Notebook on a 90-residue minibinder against a lipocalin-like domain from Dysgonomonas

The target was a lipocalin-like domain-containing protein from the bacterium Dysgonomonas; the sequence used may be one domain of it. Lipocalins are typically small beta-barrel proteins. Every structure and outcome in these notes was computed: the verdicts reflect predicted interface quality, and no experiment stands behind them.

Target sequence: MNTKDLLLIATIVFTMILGCTPKNNTQEAKVNGWYFVDFKAPDSIGEIIVSIKDFDSLKFESWKVTNIDGVDSVYVINGKVKPSKMKVYGDATRKSIGKFIVFLYNGQKICMPMLNDRIDKGNFAISSQALSSNKDKMLEMYESLKEEID

Starting binder sequence, the first template: MKRKGKAKYILLVVIPNSNSDEALEKAKKAIEEALEKLDPEGESRILRARKNENALKFLVLFKGEASDLYDVLKEEYGYSDVIIRSKKVE

The predicted pose of the binder on its target:
Amino acid sequence: MNTKDLLLIATIVFTMILGCTPKNNTQEAKVNGWYFVDFKAPDSIGEIIVSIKDFDSLKFESWKVTNIDGVDSVYVINGKVKPSKMKVYGDATRKSIGKFIVFLYNGQKICMPMLNDRIDKGNFAISSQALSSNKDKMLEMYESLKEEID
Amino acid sequence: MKRKGKAKYILLVVIPNSNSDEALEKAKKAIEEALEKLDPEGESRILRARKNENALKFLVLFKGEASDLYDVLKEEYGYSDVIIRSKKVE
């Protein structure tokens, strides 16, 4: 038995050890809530404005084009932040005039409204063109968020 | 190949998270400018403009494709969260 045989065996064993499982690089998941948009960030998500813990109420609503049977609906989650967060939310919406904020739900960007004015009473709406016709998905999100508040 | 004229629609155009009088007028002007671009000869117009605490809502008569209006409002006016629903006018 020679040195080359020992090196070959060590190499095979070493290779098997180095085939370890990928490290799960767990970052803290972003909480559900409203965030500033930051286009310099890789995901375009900036600092948090208000989290789900800061929400006071949610309401599931629908709007129709007309009152005729078979008319498409817009499904919406309307909400309010807690009174203690109205100033924080209002200040954030003022800073975002001509810019965007974004709602995150389970790590996904749901909607990214452009702000036109300060919103002083903590009210917001969650909906999008892609989701607004899908009652089941909107209702599922509503119920999940409602449980997180309660 | 026979050519068809553009269909007419009643649109519900919703801009969520906007509720001031100033925002309503700005969005109204943006929609009017988009309609002029997309239907320059046309009948297209805002029939109703309303707001509540959560959204601006417009009822629009539109001769054209709702997806084109959506694209203009989103790409040229920054209304990335605009929602449009349509019903063909018979």

The site on the target mixed strands and loops. Its apolar part was built around Trp63, Val65 and Val74, with Ile68 and Val71 in a nearby loop. That loop also held two acids, Asp69 and Asp72. Elsewhere lay Pro113, Met114 and Asp117, the strand residues Asn123 to Ala125, and a polar stretch from Ser127 to Ser132.

The starting binder set Ile10, Leu12 and Val14, all on its first strand, against Val65 and Trp63. Ala55 and Lys57 on its third strand also lay on Trp63. On its fourth strand, Ile83 covered Val74 and the Ser127 to Ser132 stretch, while the backbone of Ile84 hydrogen-bonded to Gln129. Among the loops, Asn17 reached Pro113 and Ala125, Ser20 hydrogen-bonded to Asp117, and Asp81 rested on Pro113.

Trial 1 combined three mutations: Lys57 to Tyr, Tyr77 to Phe and Asp81 to Glu. Standing against the template: predicted to underperform it by a wide margin. In the template, Lys57 lay along the target's Trp63, Tyr77 on the second helix only grazed Met114, and Asp81 sat in a loop against Pro113. The model of the variant gave no dependable placement, so its new contacts could not be read. Glutamate keeps aspartate's charge but is longer, and tyrosine is a bulky replacement for lysine; either change might have disturbed the fit, and the trial could not separate them.

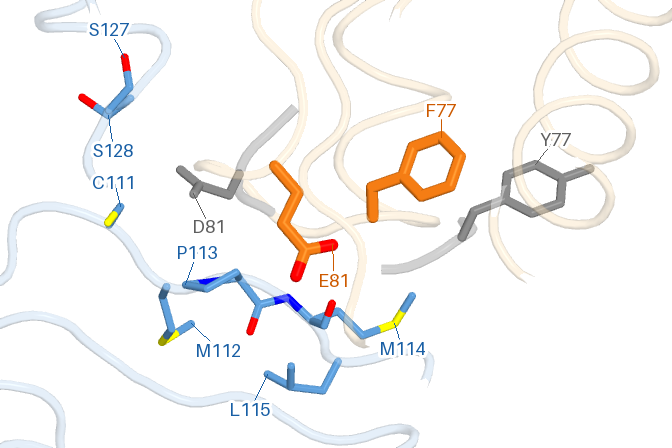
Asp81 to Glu and Tyr77 to Phe, with the variant laid onto the earlier design's pose, near target residues Met112, Pro113 and Met114 (old side chains gray, new ones orange, target residues blue). In every panel, a dashed line is a polar contact in that particular model; a bond that most other predictions lack is treated as absent in the text.

Trial 2 combined Leu12 to Phe, Tyr70 to Lys and Arg85 to Glu. This variant was predicted to bind the target far worse than the template. Leu12 had packed against Val65, and Tyr70 on the second helix against Gln129. Arg85, on the fourth strand, had touched Asp72, Val74 and Ser133, and its side chain had hydrogen-bonded to Gln129 and to the backbone of Ser73. No trustworthy pose came back. A plausible contributor was charge, since glutamate at 85 would put a negative group near the target's Asp72, but the other two mutations could not be excluded.

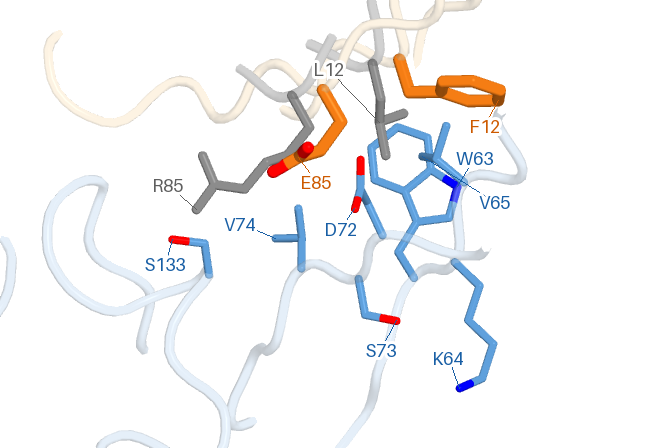
Arg85 to Glu and Leu12 to Phe, near target residues Val65, Asp72, Ser73 and Val74.

Trial 3 combined Asn19 to Ser, Tyr70 to His and Arg85 to Ser. Predicted binding after this set was stronger, a plain gain, and the variant became the new template. Asn19 had only brushed Asn123, and Ser19 made no steady contact. His70 stayed against Gln129, as Tyr70 had. Ser85 gave up the arginine's hydrogen bonds and merely grazed Asp72 and Val74, and Lys87 lost its packing on Ile68. The contact list therefore shrank while the prediction improved, which the contacts themselves do not explain. As the three mutations arrived together, none could be credited alone.

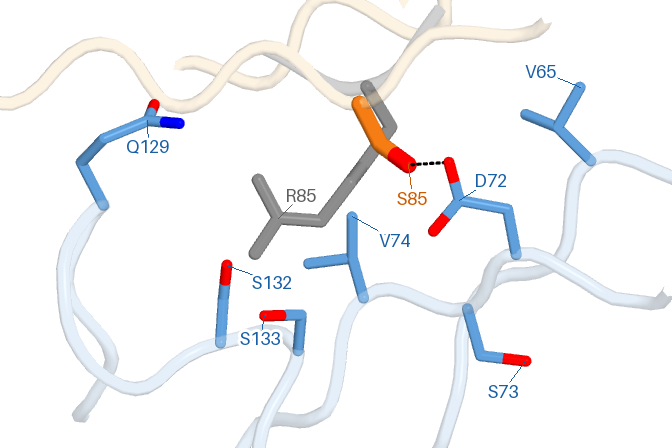
Arg85 to Ser, near target residues Asp72, Ser73, Val74 and Gln129.

Trial 4 made one mutation, Ile84 to Ala. It was likely a setback, and by prediction a large one, so the template stayed. Ile84 sits on the fourth strand, where its backbone, not its side chain, hydrogen-bonded to Gln129. Alanine still has that backbone, yet the variant yielded no reliable pose. The listed contacts do not account for the loss; perhaps the larger apolar side chain helps to hold the binder's own structure together.

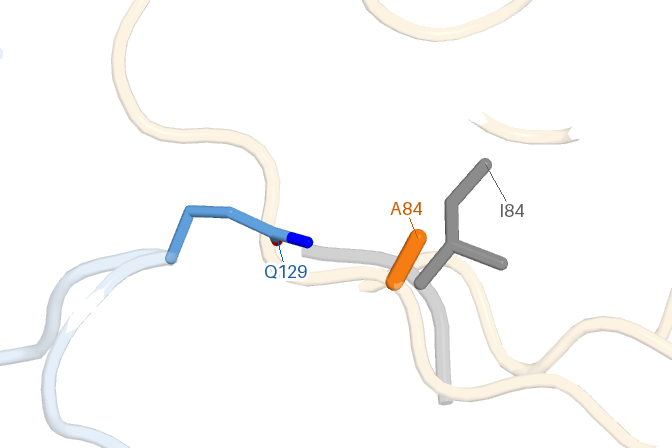
Ile84 to Ala, near target residue Gln129.

Trial 5 made one mutation, Ser85 to Leu. Standing against the template: predicted to underperform it heavily. Ser85 had only skimmed Asp72 and Val74, whereas Leu85 packed on Asp72, Ser73 and Val74, and Lys87 gained a salt bridge with Asp72. On contacts alone this looked richer. One possible reason for the poor result is that an apolar side chain was placed beside a charged aspartate, which offers it little.

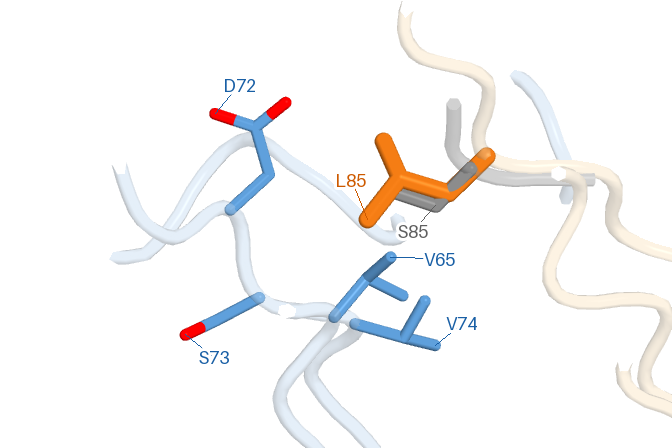
Ser85 to Leu, near target residues Val65, Asp72, Ser73 and Val74.

Trial 6 made one mutation, Ile83 to Lys. The variant was predicted to bind the target far worse, and the template was kept. Ile83, on the fourth strand, had packed on Val74, Ser127, Ser128 and Ser132. The lysine version did not settle into a believable pose. The likely reason is that a charged side chain is poorly suited to a place where an apolar one had been covered by the target.

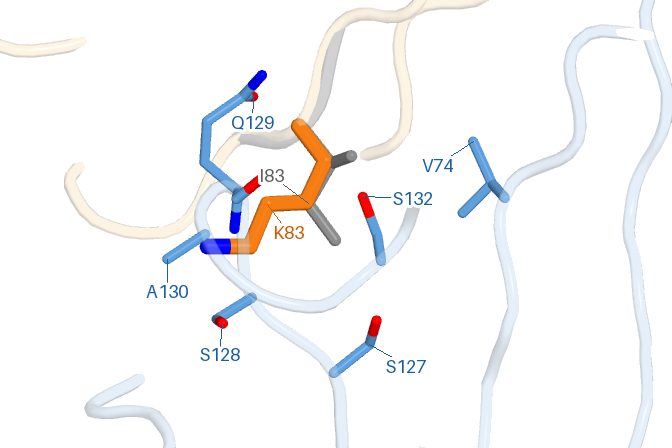
Ile83 to Lys, with the variant laid onto the earlier design's pose, near target residues Val74, Ser127, Ser128 and Ser132.

Trial 7 made one mutation, Ala55 to Ile. Predicted binding after it was far weaker. Ala55, on the third strand, had lain against Trp63, and Ile55 did so too. Around it, Asn54 picked up packing on Asn123 and Phe124, but Val14 on the first strand lost its contact with Trp63. The larger side chain may have taken up room that the neighboring valine needed beside the same tryptophan.

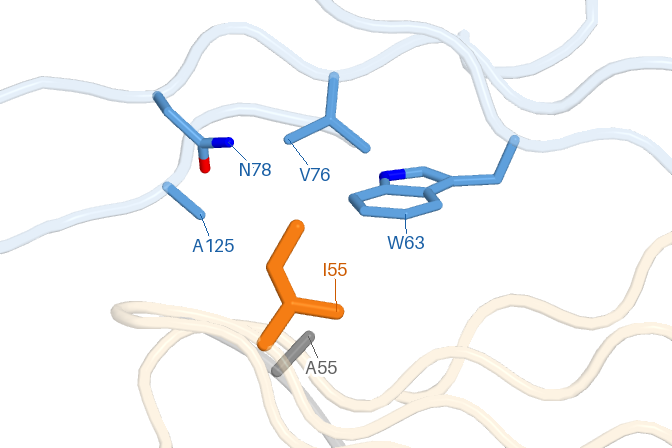
Ala55 to Ile, near target residues Trp63, Val76, Asn78 and Ala125.

Trial 8 combined Val14 to Ala, Ser86 to Gly and Lys87 to Phe. The set was likely a setback, with a large predicted loss. Val14 had packed on Trp63, Ser86 had no steady target contact, and Lys87 had just touched Ile68. The variant's pose was too uncertain to show what replaced them. Alanine offers Trp63 less apolar surface than valine, which may have contributed, but the strand mutations at 86 and 87 could have mattered as much.

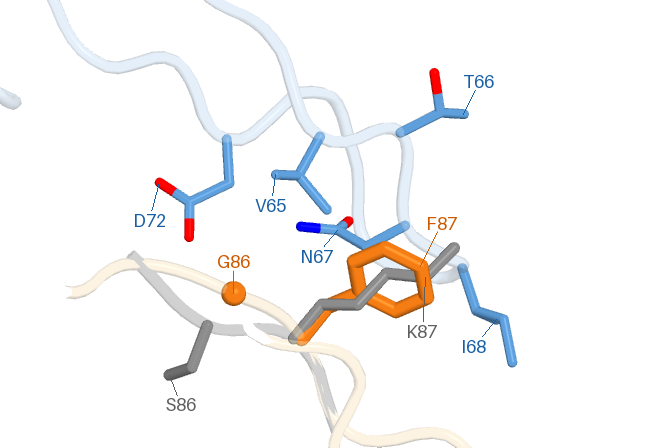
Lys87 to Phe and Ser86 to Gly, with the variant laid onto the earlier design's pose, near target residues Val65, Ile68 and Asp72.

Trial 9 combined Ser20 to Asn, Asn54 to Tyr and Asp81 to Tyr. Standing against the template: predicted to fall far short of it. Ser20 had hydrogen-bonded to Asp117, and Asn20 held no steady contact. Asn54 had packed on Asn78 and hydrogen-bonded to Asn123; Tyr54 spread over Lys59, Asn78, Gly79 and Lys80, with a hydrogen bond to the target's Ser57 and a backbone one to Asn123. Tyr81 kept Pro113 and added Trp34 and Ile119. The binder also sat differently on the target, so the extra aromatic contacts may have come at the expense of the original fit. The mutations were not separated.

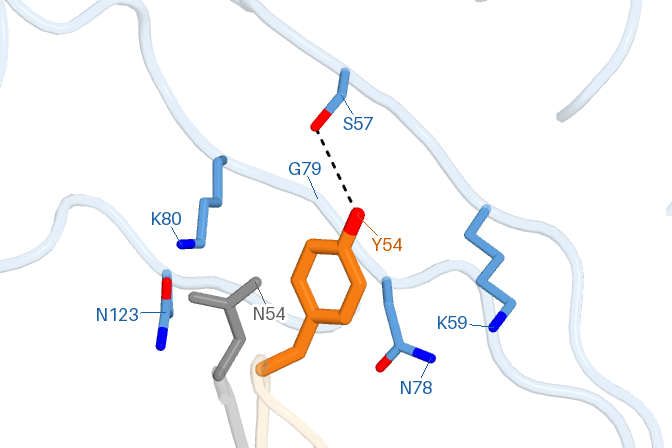
Asn54 to Tyr, with the old binder laid onto the new pose, near target residues Ser57, Lys59, Asn78 and Asn123.

Trial 10 made one mutation, Asp81 to Phe. The variant was predicted to bind the target far worse. Asp81 had rested on Pro113 from its loop, and the phenylalanine version gave no pose worth reading. Here the position was tested alone, so the predicted loss belonged to this change. The probable reason is size: a large aromatic ring replaced a compact acid where the loop meets the target.

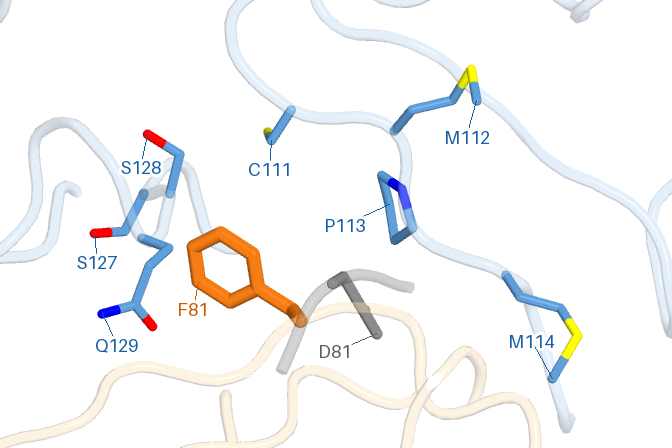
Asp81 to Phe, with the variant laid onto the earlier design's pose, near target residues Met112, Pro113 and Met114.

Trial 11 combined Leu12 to Ala, Ser85 to Gly and Lys87 to Arg. Predicted binding after the set was much weaker. Leu12 had packed on Lys64 and Val65, while Ala12 kept only Val65. Gly85 grazed Val65 and Val74, much as slight a contact as Ser85 had made with Asp72 and Val74. Arg87 packed on Val71, where Lys87 had barely met Ile68. The smaller apolar surface at 12 is a reasonable suspect, though the set does not prove it.

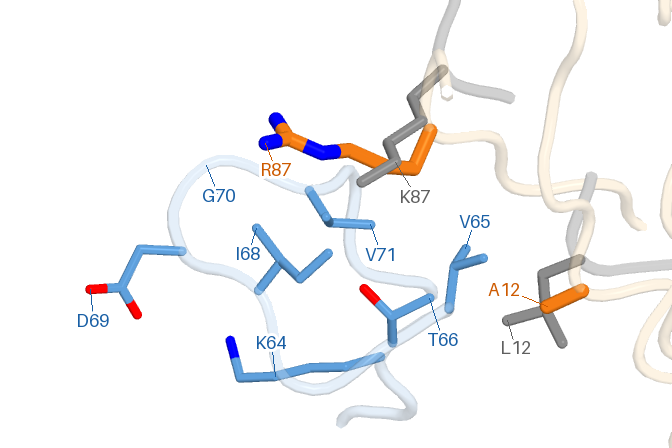
Lys87 to Arg and Leu12 to Ala, near target residues Lys64, Val65, Ile68 and Val71.

Trial 12 made one mutation, Lys57 to Gly. It was likely an improvement, plain in size, and the variant became the new template. Lys57, on the third strand, had packed on Trp63, and Gly57 scarcely met it. Other residues made up for this: Ile10 gained Val71, Val14 gained Val74, and Asn52 gained Trp63. The side-chain hydrogen bond from Asn54 to Asn123 was lost. Removing a long, charged side chain may have let the binder's apolar strand residues settle better against the target.

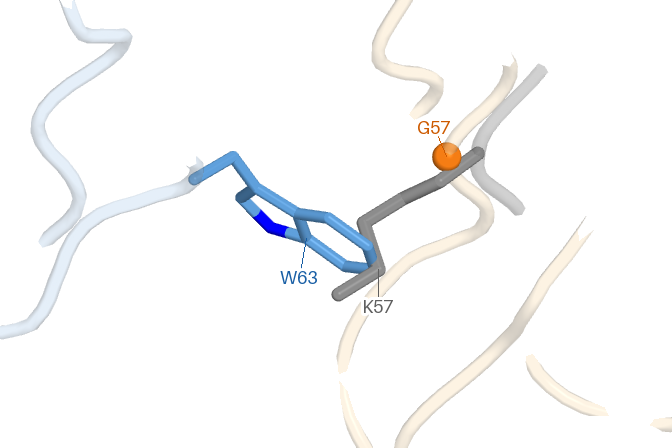
Lys57 to Gly, near target residue Trp63.

Trial 13 made one mutation, Gly57 to Asn. Standing against the template: predicted to underperform it by a large margin. Asn57 touched Trp63 as lightly as Gly57 had. However, Ile10 lost Val71, Val14 lost Val74, and Asn52 lost Trp63, the same three contacts that had appeared with glycine. In exchange, Asn54 hydrogen-bonded to Asn78 and Asn123, and Ala23 packed on Asn116. Even a medium-sized polar side chain at 57 may keep the apolar residues from settling, and the added polar contacts did not make up the difference.

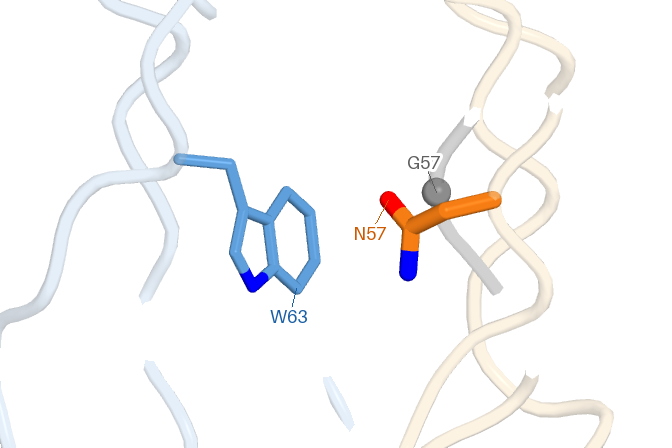
Gly57 to Asn, near target residue Trp63.

Trial 14 combined Pro16 to Trp, Arg48 to Val and Leu56 to Glu. The variant was predicted to bind the target far worse. Pro16 had lightly touched Ala125, Leu56 had lightly touched Trp63, and Arg48 had no steady target contact. No firm pose emerged. A bulky tryptophan and a new negative charge are both drastic changes for positions at the edge of contact, but which one did the harm remained open.

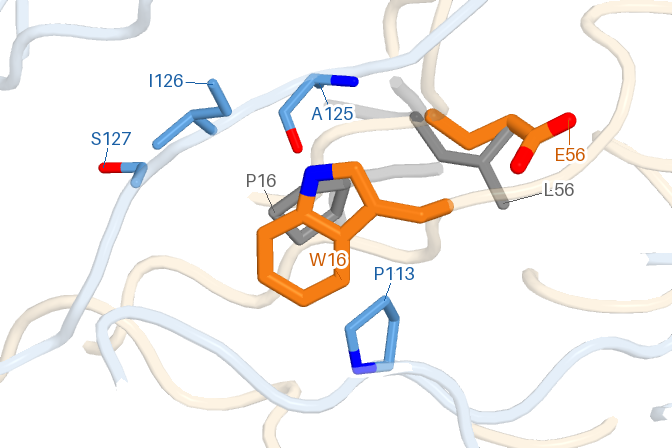
Pro16 to Trp and Leu56 to Glu, near target residues Pro113, Ala125, Ile126 and Ser127.

Trial 15 combined Asn52 to Asp, Leu59 to Phe and Ile84 to Leu. Predicted binding after the set was far weaker. Asn52 had packed on Trp63, Leu59 on Val65, and the backbone of Ile84 had hydrogen-bonded to Gln129. The model was too unsure of the variant to show their replacements. Aspartate brings a charge to the face of Trp63, which may not have suited it, but the other two mutations were equally open to blame.

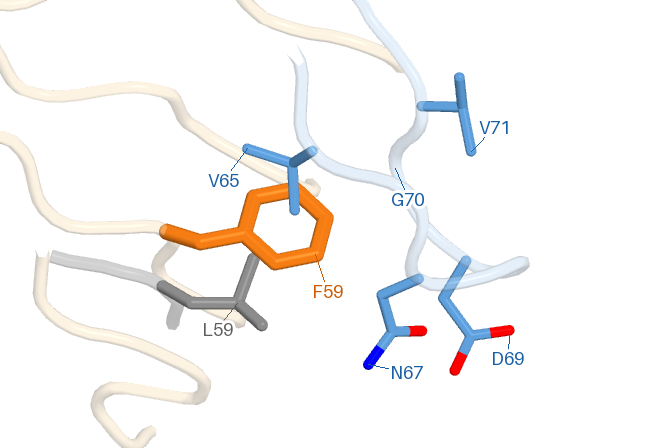
Leu59 to Phe, near target residues Val65, Asn67, Asp69, Gly70 and Val71.

Trial 16 made one mutation, His70 to Arg. It was likely a wash: the prediction was about the same, and the template was kept. His70, on the second helix, had only skimmed Gln129, and Arg70 did likewise. With so little contact on either side of the change, the identity of this side chain probably matters little.

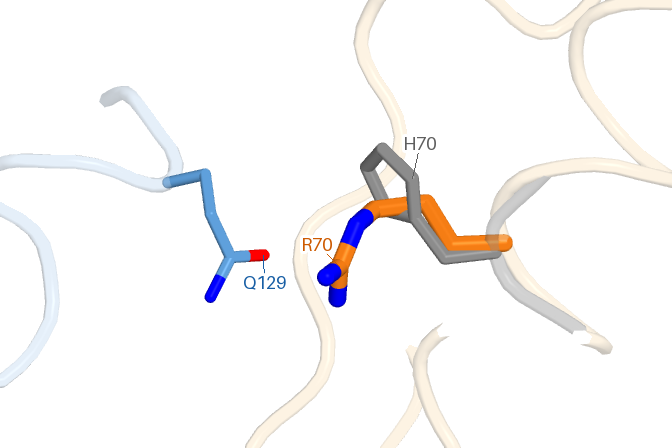
His70 to Arg, near target residue Gln129.

Trial 17 made one mutation, Ser20 to Met. Standing against the template: predicted to underperform it by far. Ser20 had hydrogen-bonded to Asp117 from its loop, and the methionine variant gave no confident placement. Methionine is larger and mainly apolar, so it is a poor substitute for a small hydroxyl side chain facing an acid.

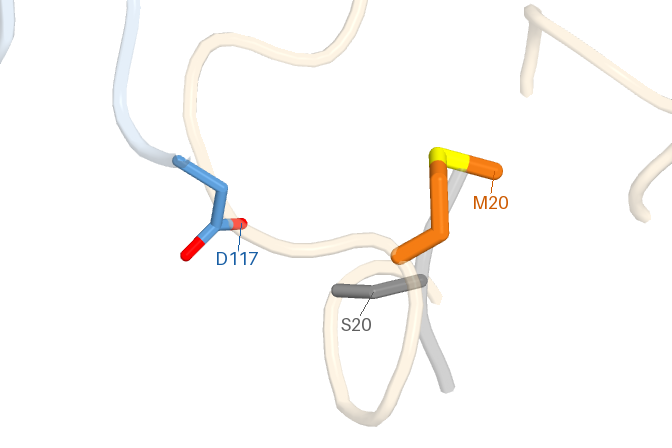
Ser20 to Met, with the variant laid onto the earlier design's pose, near target residue Asp117.

The best design was therefore the template set in trial 12. It carried Asn19 to Ser, Lys57 to Gly, Tyr70 to His and Arg85 to Ser, and it was predicted to be far better than the starting binder.

Final binder sequence: MKRKGKAKYILLVVIPNSSSDEALEKAKKAIEEALEKLDPEGESRILRARKNENALGFLVLFKGEASDLHDVLKEEYGYSDVIISSKKVE

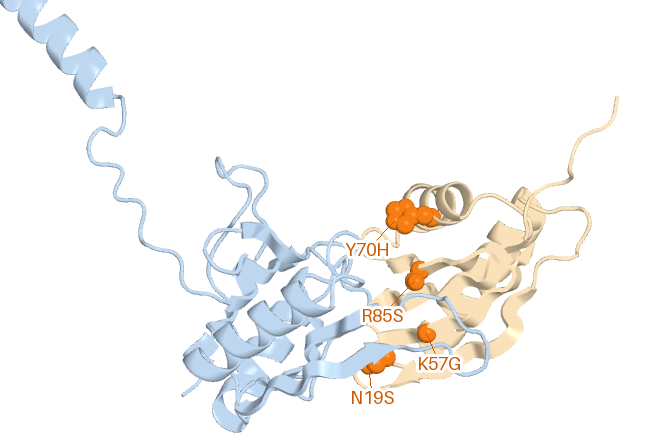
The whole final complex, with the target in pale blue, the binder in pale orange, and the side chains that differ from the start shown as orange spheres.

What the predictions favored for this target was an apolar center with small or polar residues around it. Ile10, Leu12 and Val14 covered Trp63, Val65, Ile68, Val71 and Val74, and they are best kept apolar; the sets that shrank Leu12 or Val14 to alanine did badly, though other mutations came with them. Ile83 should also stay apolar, since lysine alone there was predicted to be very costly. Ile84 is best left alone: alanine failed by itself, and leucine failed within a set.

Beside Trp63, small size appeared to matter. Ala55 was favored over isoleucine, and Gly57 over both lysine and asparagine, while tyrosine at 57 failed only in company.

Around the edge, Ser20 suited Asp117, and methionine did not. Asp81 suited Pro113 better than phenylalanine did; the sets with glutamate or tyrosine there also fared poorly. At 85, near Asp72, serine was clearly favored over leucine, and sets carrying glutamate or glycine lost. In the final model its side chain hydrogen-bonded to the backbone of Asp72. Position 70 was tolerant, with histidine and arginine about equal. Glu22 lay near the like-charged Asp117 and was never varied, so its effect stayed unknown.

The main things to avoid, then, are charge in the apolar center, bulk beside Trp63, and large apolar side chains at the polar edge. A longer contact list was no guarantee either: leucine at 85 added contacts and was still predicted to bind far worse.